# Minibinder variants against an Acinetobacter XRE family regulator

The target was an XRE family transcriptional regulator from Acinetobacter.

Target sequence: MDYKDKFFPLDAENFIKDLSLLIKFYRLEKNMRQVDLAEAVEVSLSTIKRIENADTSVETGALLKTIWYLGILDQLSQALPKIKKNDVKHKRVRVGVVKDEDF

Starting binder: SEFEEAAVRTLVLLLGLLVEMYERRQAGGWEEFALTPETIARLRSHFAFAIRELERFRREAGGARREALSAQLRRARELHRRLEEVVRRQ

Here is the predicted structure of the unmutated complex.
């Protein structure tokens, strides 16, 4: 039995459905056609159509660029732990301070 | 656990975006954003789960962690009340 299914009623299918609704909502609020969004995030129109249809086969990079562009990613990432740049220890120049891109 | 708390925080953030969406949608011209009975039941279930888990985490917490969880719980309850207002206005 998948352990996460015991702790969380929101499964991946429902999450993708909710996310696709938010994507369509914010696109329309910006008065953008799907082709305009595809151009803005540098993906195909077919890819935007699949994203808004909650298709789980869409590439992760395309989905991330879309929710980044629409401002959704910033809202959801607030749930993640943050490591402040000023607290990152430097190792000769910028190796350790550059970014906490893993988050 | 920290994983469980992060998952619930993520759920509350998602619920906030959805409630805001439904508050702002234009009636009549946005049929795909209609708040169906199925969606209402799903959102209510998510709120019930989030509030129950935040109450559990808070009972086990003290100090600053307890205060942060109390704030999250107030936020979740506020969002739930806003959802119910949206439902009532339909």

All structures and effects on binding were computed predictions, not measurements.

## 1. Positions 18, 33 and 49

The binder received L to V at position 18, F to H at 33 and F to Y at 49. The original residues touched, respectively, target D18 and L22; K24, F25 and L28; and F7 and P9. The variant ranked worse than the start, which remained the incumbent. It could not be placed reliably on the target, so the cause was unclear.

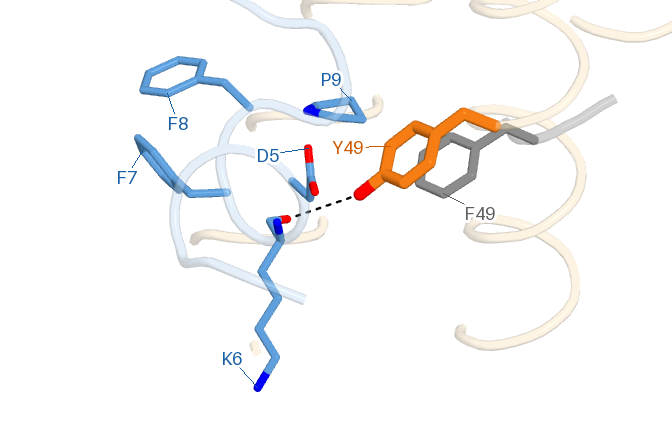
F to Y at position 49 near target F7, F8 and P9, with the old side chain gray, the new one orange and target residues blue. Throughout, dashed lines are the polar contacts of just the one model drawn; a bond that most other predictions lack is treated as absent in the text.

## 2. Position 33

F to Y at position 33 added a hydroxyl to the loop residue lying against target K24, F25 and L28. This was predicted to impair binding. No trustworthy complex emerged, though that largely nonpolar patch may accommodate a hydroxyl poorly.

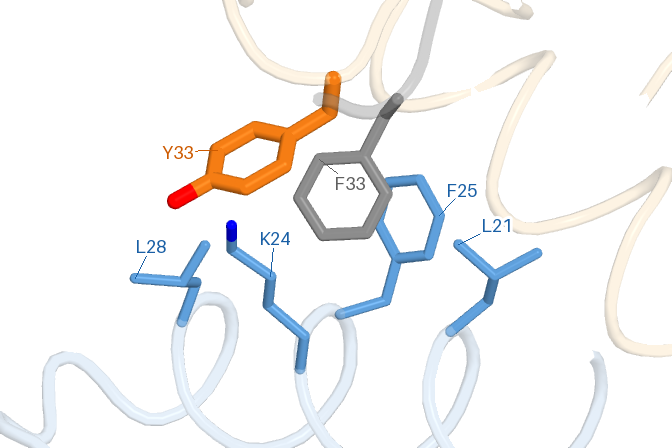
F to Y at position 33 beside target K24, F25 and L28.

## 3. Position 21

M to Y at position 21 altered a first-helix contact with target L21, L22 and F25. By the score, the variant was inferior. Its placement was uncertain, but flexible methionine plausibly fitted where a rigid ring could not.

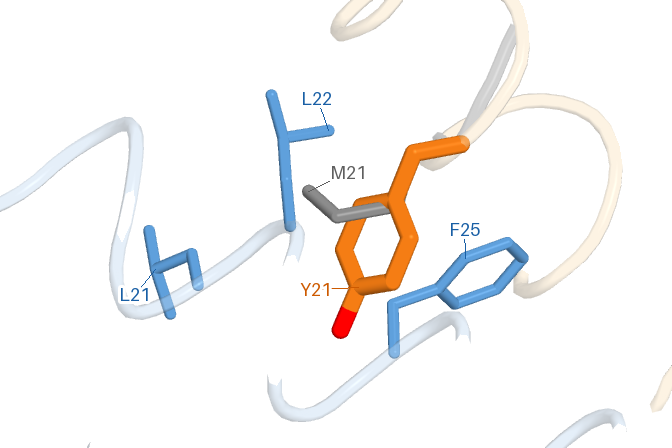
M to Y at position 21, overlaid on the earlier pose, with target L21, L22 and F25.

## 4. Position 24

R to E at position 24 reversed the charge of a residue salt-bridged to target E29. The replacement was expected to reduce affinity. Repulsion between the glutamates was a reasonable inference, although no dependable pose supported it.

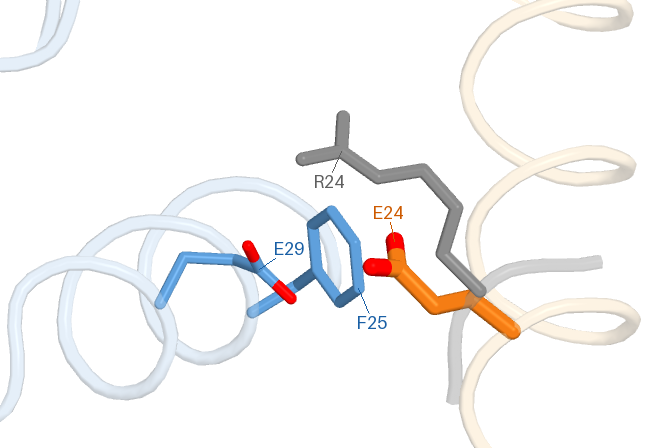
R to E at position 24 near target F25 and E29.

## 5. Positions 10, 49 and 52

This variant combined T to F at position 10, F to V at 49 and R to Y at 52. Binder T10 grazed target A79, binder F49 touched target F7 and P9, and binder R52 had no steady partner. It ranked far better and became the incumbent.

The new phenylalanine nestled against target F15, L76 and A79, the valine kept only target P9, and the tyrosine made no lasting contact. Covering hydrophobic surface from position 10 probably helped, though that replacement was not isolated.

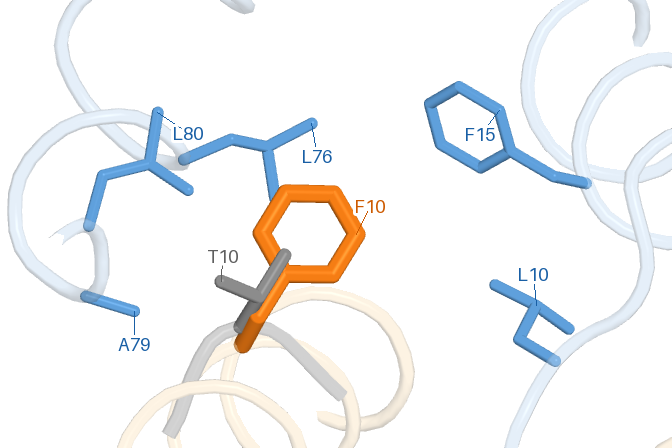
T to F at position 10 among target F15, L76 and A79.

## 6. Positions 14, 46 and 49

The replacements were L to Y at position 14, H to L at 46 and V to F at 49. The old residues met, respectively, target F15, D18 and L76; L10 and D18; and P9. Predicted binding was essentially unchanged, and the incumbent stayed.

The tyrosine hydrogen-bonded to target D18 but left target L76, while position 46 lost its own bond to that aspartate. Gains and losses may have cancelled.

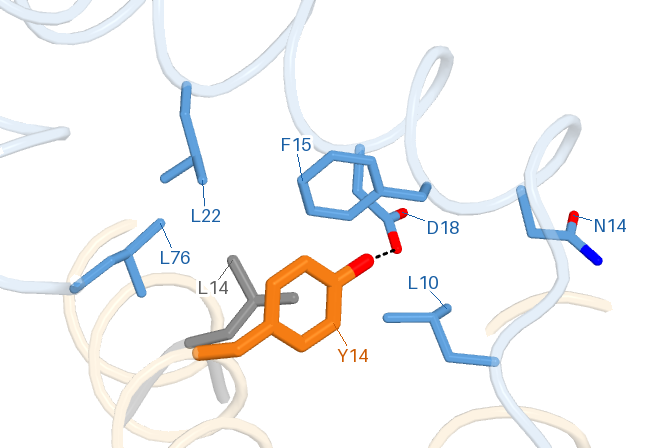
L to Y at position 14 with target F15, D18 and L76.

## 7. Positions 6, 9 and 53

A to Y at position 6 accompanied R to L at 9 and E to W at 53. The alanine touched target P81, the arginine hydrogen-bonded to the backbone of target A79, and the glutamate touched target F7. Together they were predicted to impair binding severely.

The tryptophan engaged target F7 and P9, but leucine could not supply arginine's hydrogen bond, one possible source of the decline.

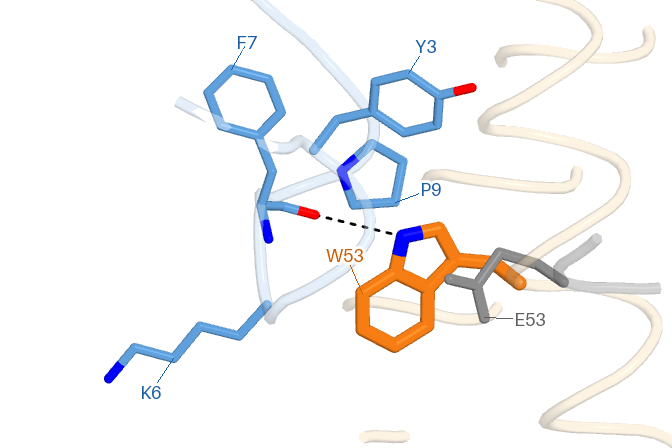
E to W at position 53 near target F7 and P9.

## 8. Positions 14 and 30

L to F at position 14 was paired with W to F at 30. The leucine contacted target F15, D18 and L76, and the tryptophan target L28 and E29. The pair was expected to enhance affinity and was carried forward.

Binder F14 kept those partners and added target L10 and L22, while binder F30 had no steady contact. Binder R25 also gained a salt bridge to target E29. Either fuller packing or the new charge pair could have contributed.

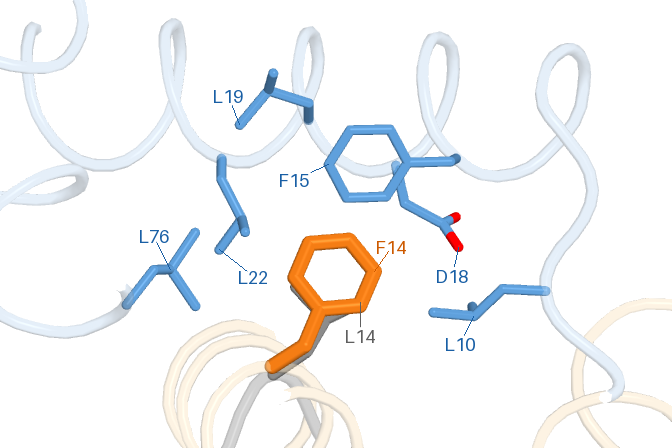
L to F at position 14 among target L10, F15, L22 and L76.

## 9. Positions 10 and 25

Next came F to W at position 10 and R to V at 25. The phenylalanine rested on target L10, F15, L76 and A79, while the arginine met target F25 and E29. The variant ranked far worse.

Tryptophan lost target L10, and valine lost the salt bridge to target E29. An oversized ring, the missing charge, or both may have been responsible.

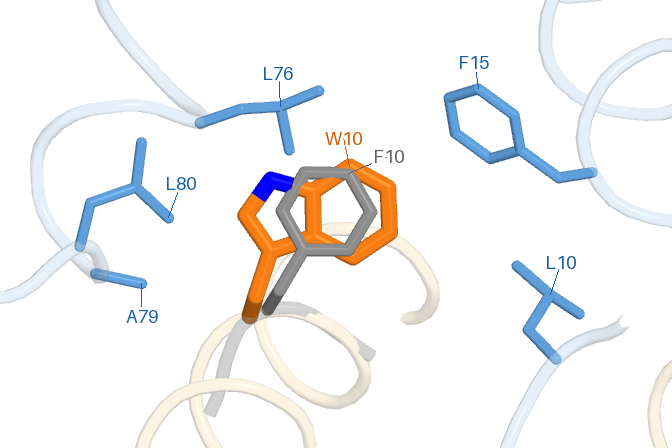
F to W at position 10, with the old binder overlaid on the new pose, near target F15, L76 and A79.

## 10. Position 18

L to Y at position 18 enlarged a side chain touching target D18 and L22. A large reduction in affinity was predicted. The tyrosine hydrogen-bonded to target D18 and reached target L21, while binder V49 lost target P9. Its bulk may have disturbed the fit, but the local contacts did not explain the drop.

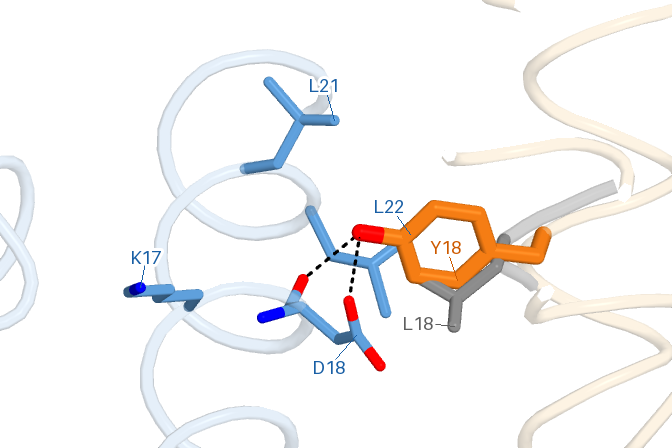
L to Y at position 18 beside target D18, L21 and L22.

## 11. Positions 2 and 42

E to V at position 2 came with R to H at 42. The glutamate lacked a steady partner, whereas the arginine touched target N14 and salt-bridged to target D18. The variant ranked about level and was not kept. Histidine retained both partners, its hydrogen bond perhaps standing in for the salt bridge.

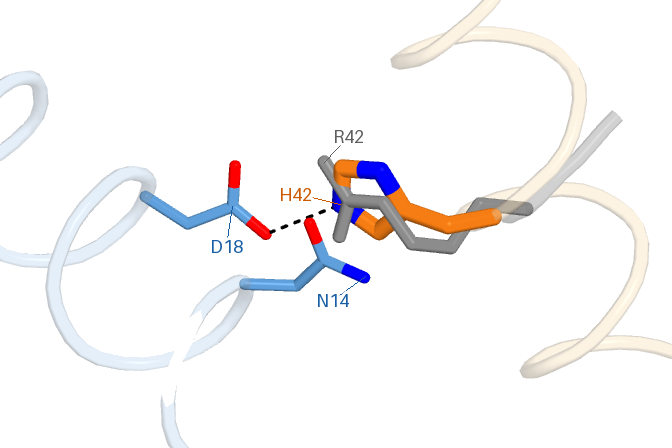
R to H at position 42 with target N14 and D18.

## 12. Positions 14, 17 and 33

This variant carried F to H at position 14, L to F at 17 and F to I at 33. The old residues covered, respectively, target L10, F15, D18, L22 and L76; L22, Q75 and L76; and L21, K24, F25 and L28. It was far inferior by the score.

Positions 14 and 17 both lost target L76, the isoleucine held only target K24, and binder R9 lost target A79. The damage was probably shared.

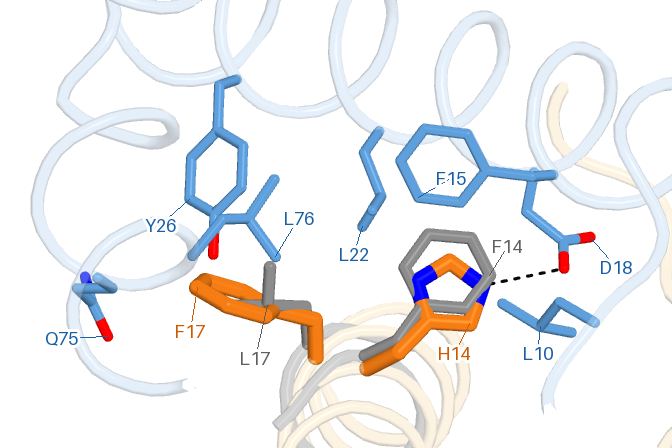
F to H at position 14 and L to F at 17 near target F15, L22, Y26 and L76.

## 13. Positions 20 and 49

E to W at position 20 joined V to H at 49. The glutamate brushed target Y26, and the valine touched target Y3 and P9. These replacements were expected to reduce affinity sharply.

Tryptophan lay against target F25 and Y26, and histidine hydrogen-bonded to the backbone of target F7. The new contacts left the result unexplained.

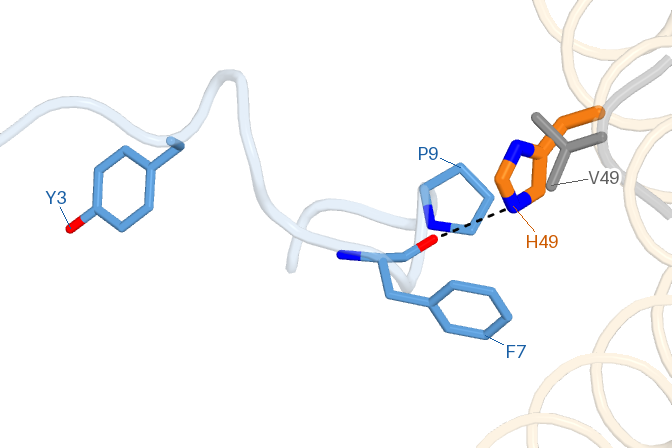
V to H at position 49 with target Y3, F7 and P9.

## 14. Position 49

V to W at position 49 changed the second-helix residue touching target Y3 and P9. It was predicted to improve binding, and the variant became the incumbent. Tryptophan spanned target F7, F8 and P9, suggesting that its broad ring covered this nonpolar loop better than valine had.

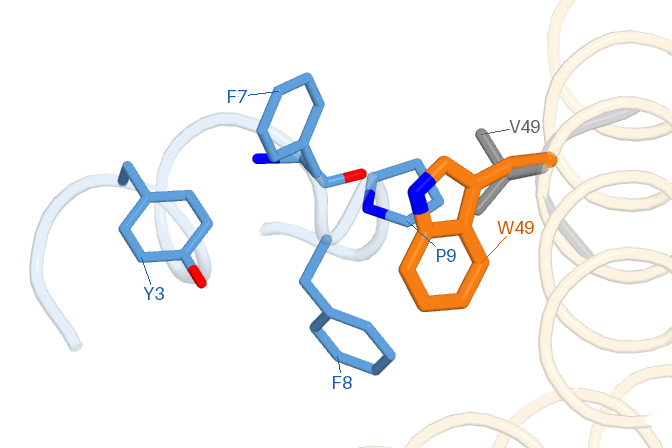
V to W at position 49 beside target F7, F8 and P9.

## 15. Positions 7 and 18

A to G at position 7 was combined with L to Y at 18. The alanine touched target F8, and the leucine target D18 and L22. Against the incumbent, this ranked far worse.

Tyrosine again bonded to target D18, glycine scarcely reached target F8, and binder R25 lost its contacts. The result echoed variant 10, and glycine may also have loosened the helix.

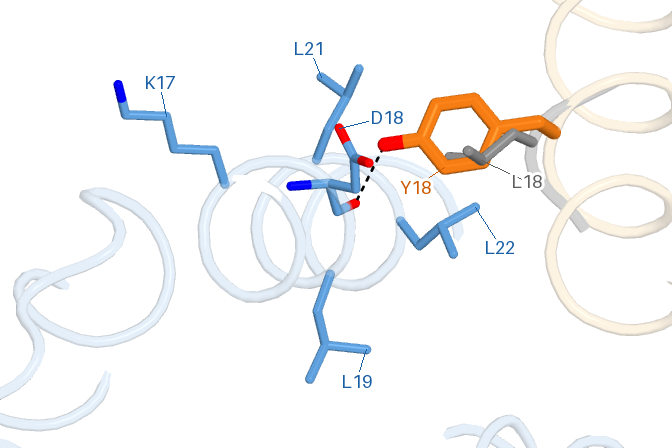
L to Y at position 18 near target D18 and L22.

## 16. Positions 14, 46 and 49

The replacements were F to Y at position 14, H to N at 46 and W to F at 49. The old residues met, respectively, the patch around target F15, L22 and L76; target P9 and L10; and target F7, F8 and P9. The variant was inferior by the score.

Tyrosine bonded to target D18 but lost target L22 and L76, asparagine only skimmed the loop, and phenylalanine missed target F7. Thinner packing overall seemed the likely cause.

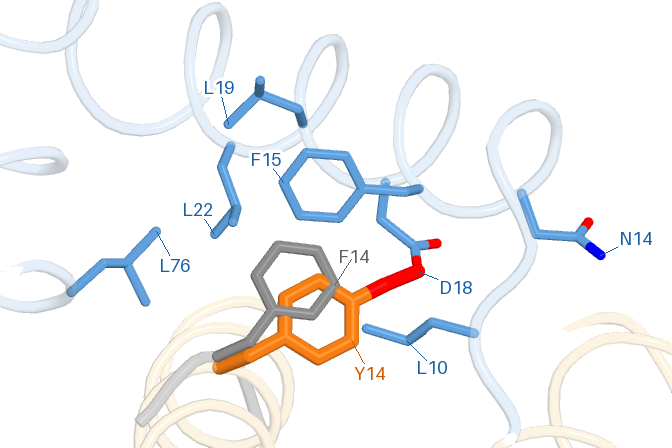
F to Y at position 14 among target D18, L22 and L76.

## 17. Positions 4 and 14

E to D at position 4 accompanied F to D at 14. The glutamate had no steady contact, while the phenylalanine touched target L10, F15, D18, L22 and L76. Predicted affinity hardly changed, and the incumbent stayed.

Binder D14 packed only against target L10 and sat near the like charge of target D18. The contacts did not explain this tolerance, which cast doubt on any strict need for a ring here.

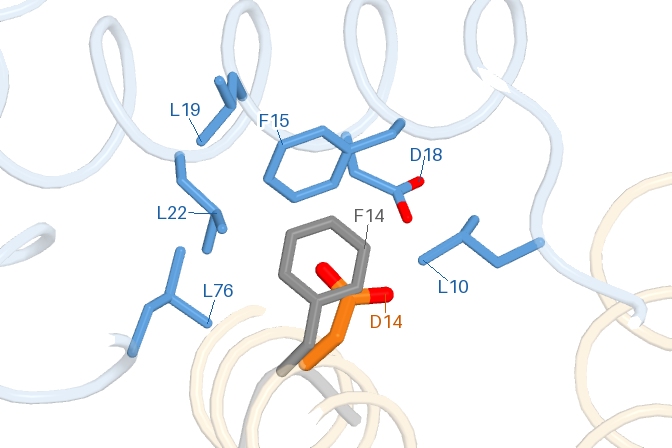
F to D at position 14 with target L10, F15 and D18.

## The best design and what the target favored

Variant 14 was best overall and ranked far better than the start. It carried T to F at position 10, L to F at 14, W to F at 30, F to W at 49 and R to Y at 52.

Final binder: SEFEEAAVRFLVLFLGLLVEMYERRQAGGFEEFALTPETIARLRSHFAWAIYELERFRREAGGARREALSAQLRRARELHRRLEEVVRRQ

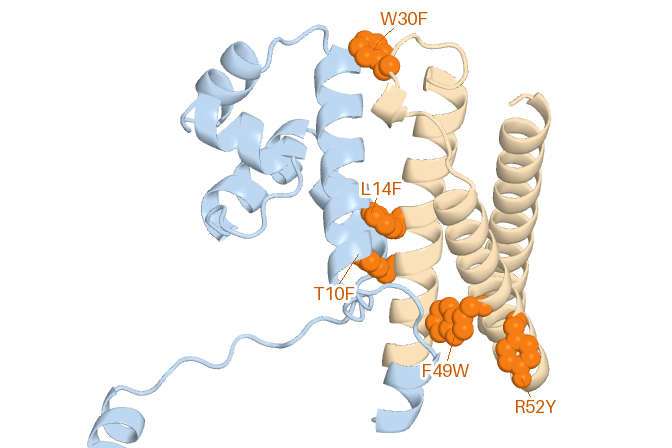
The final complex, with the target pale blue, the binder pale orange and side chains differing from the start as orange spheres.

The predictions favored a hydrophobic first-helix face, with binder F10, L13, F14, L17, L18 and M21 covering the surface around target F15, L22 and L76. Single replacements supported leucine over tyrosine at binder position 18, methionine over tyrosine at 21, phenylalanine over tyrosine at loop position 33, and tryptophan over valine at 49. Support for phenylalanine at 10 and 14 came only from combined replacements, and position 14 tolerated aspartate in one variant.

Around that core, the favored design placed binder R24 and R25 by target E29, binder R42 by target D18, and binder R9 by the backbone of target A79, although histidine appeared adequate at 42. The predictions argued against negative charge at position 24 and against tyrosine at 18, 21 or 33, and new hydrogen bonds alone did not signal a better design.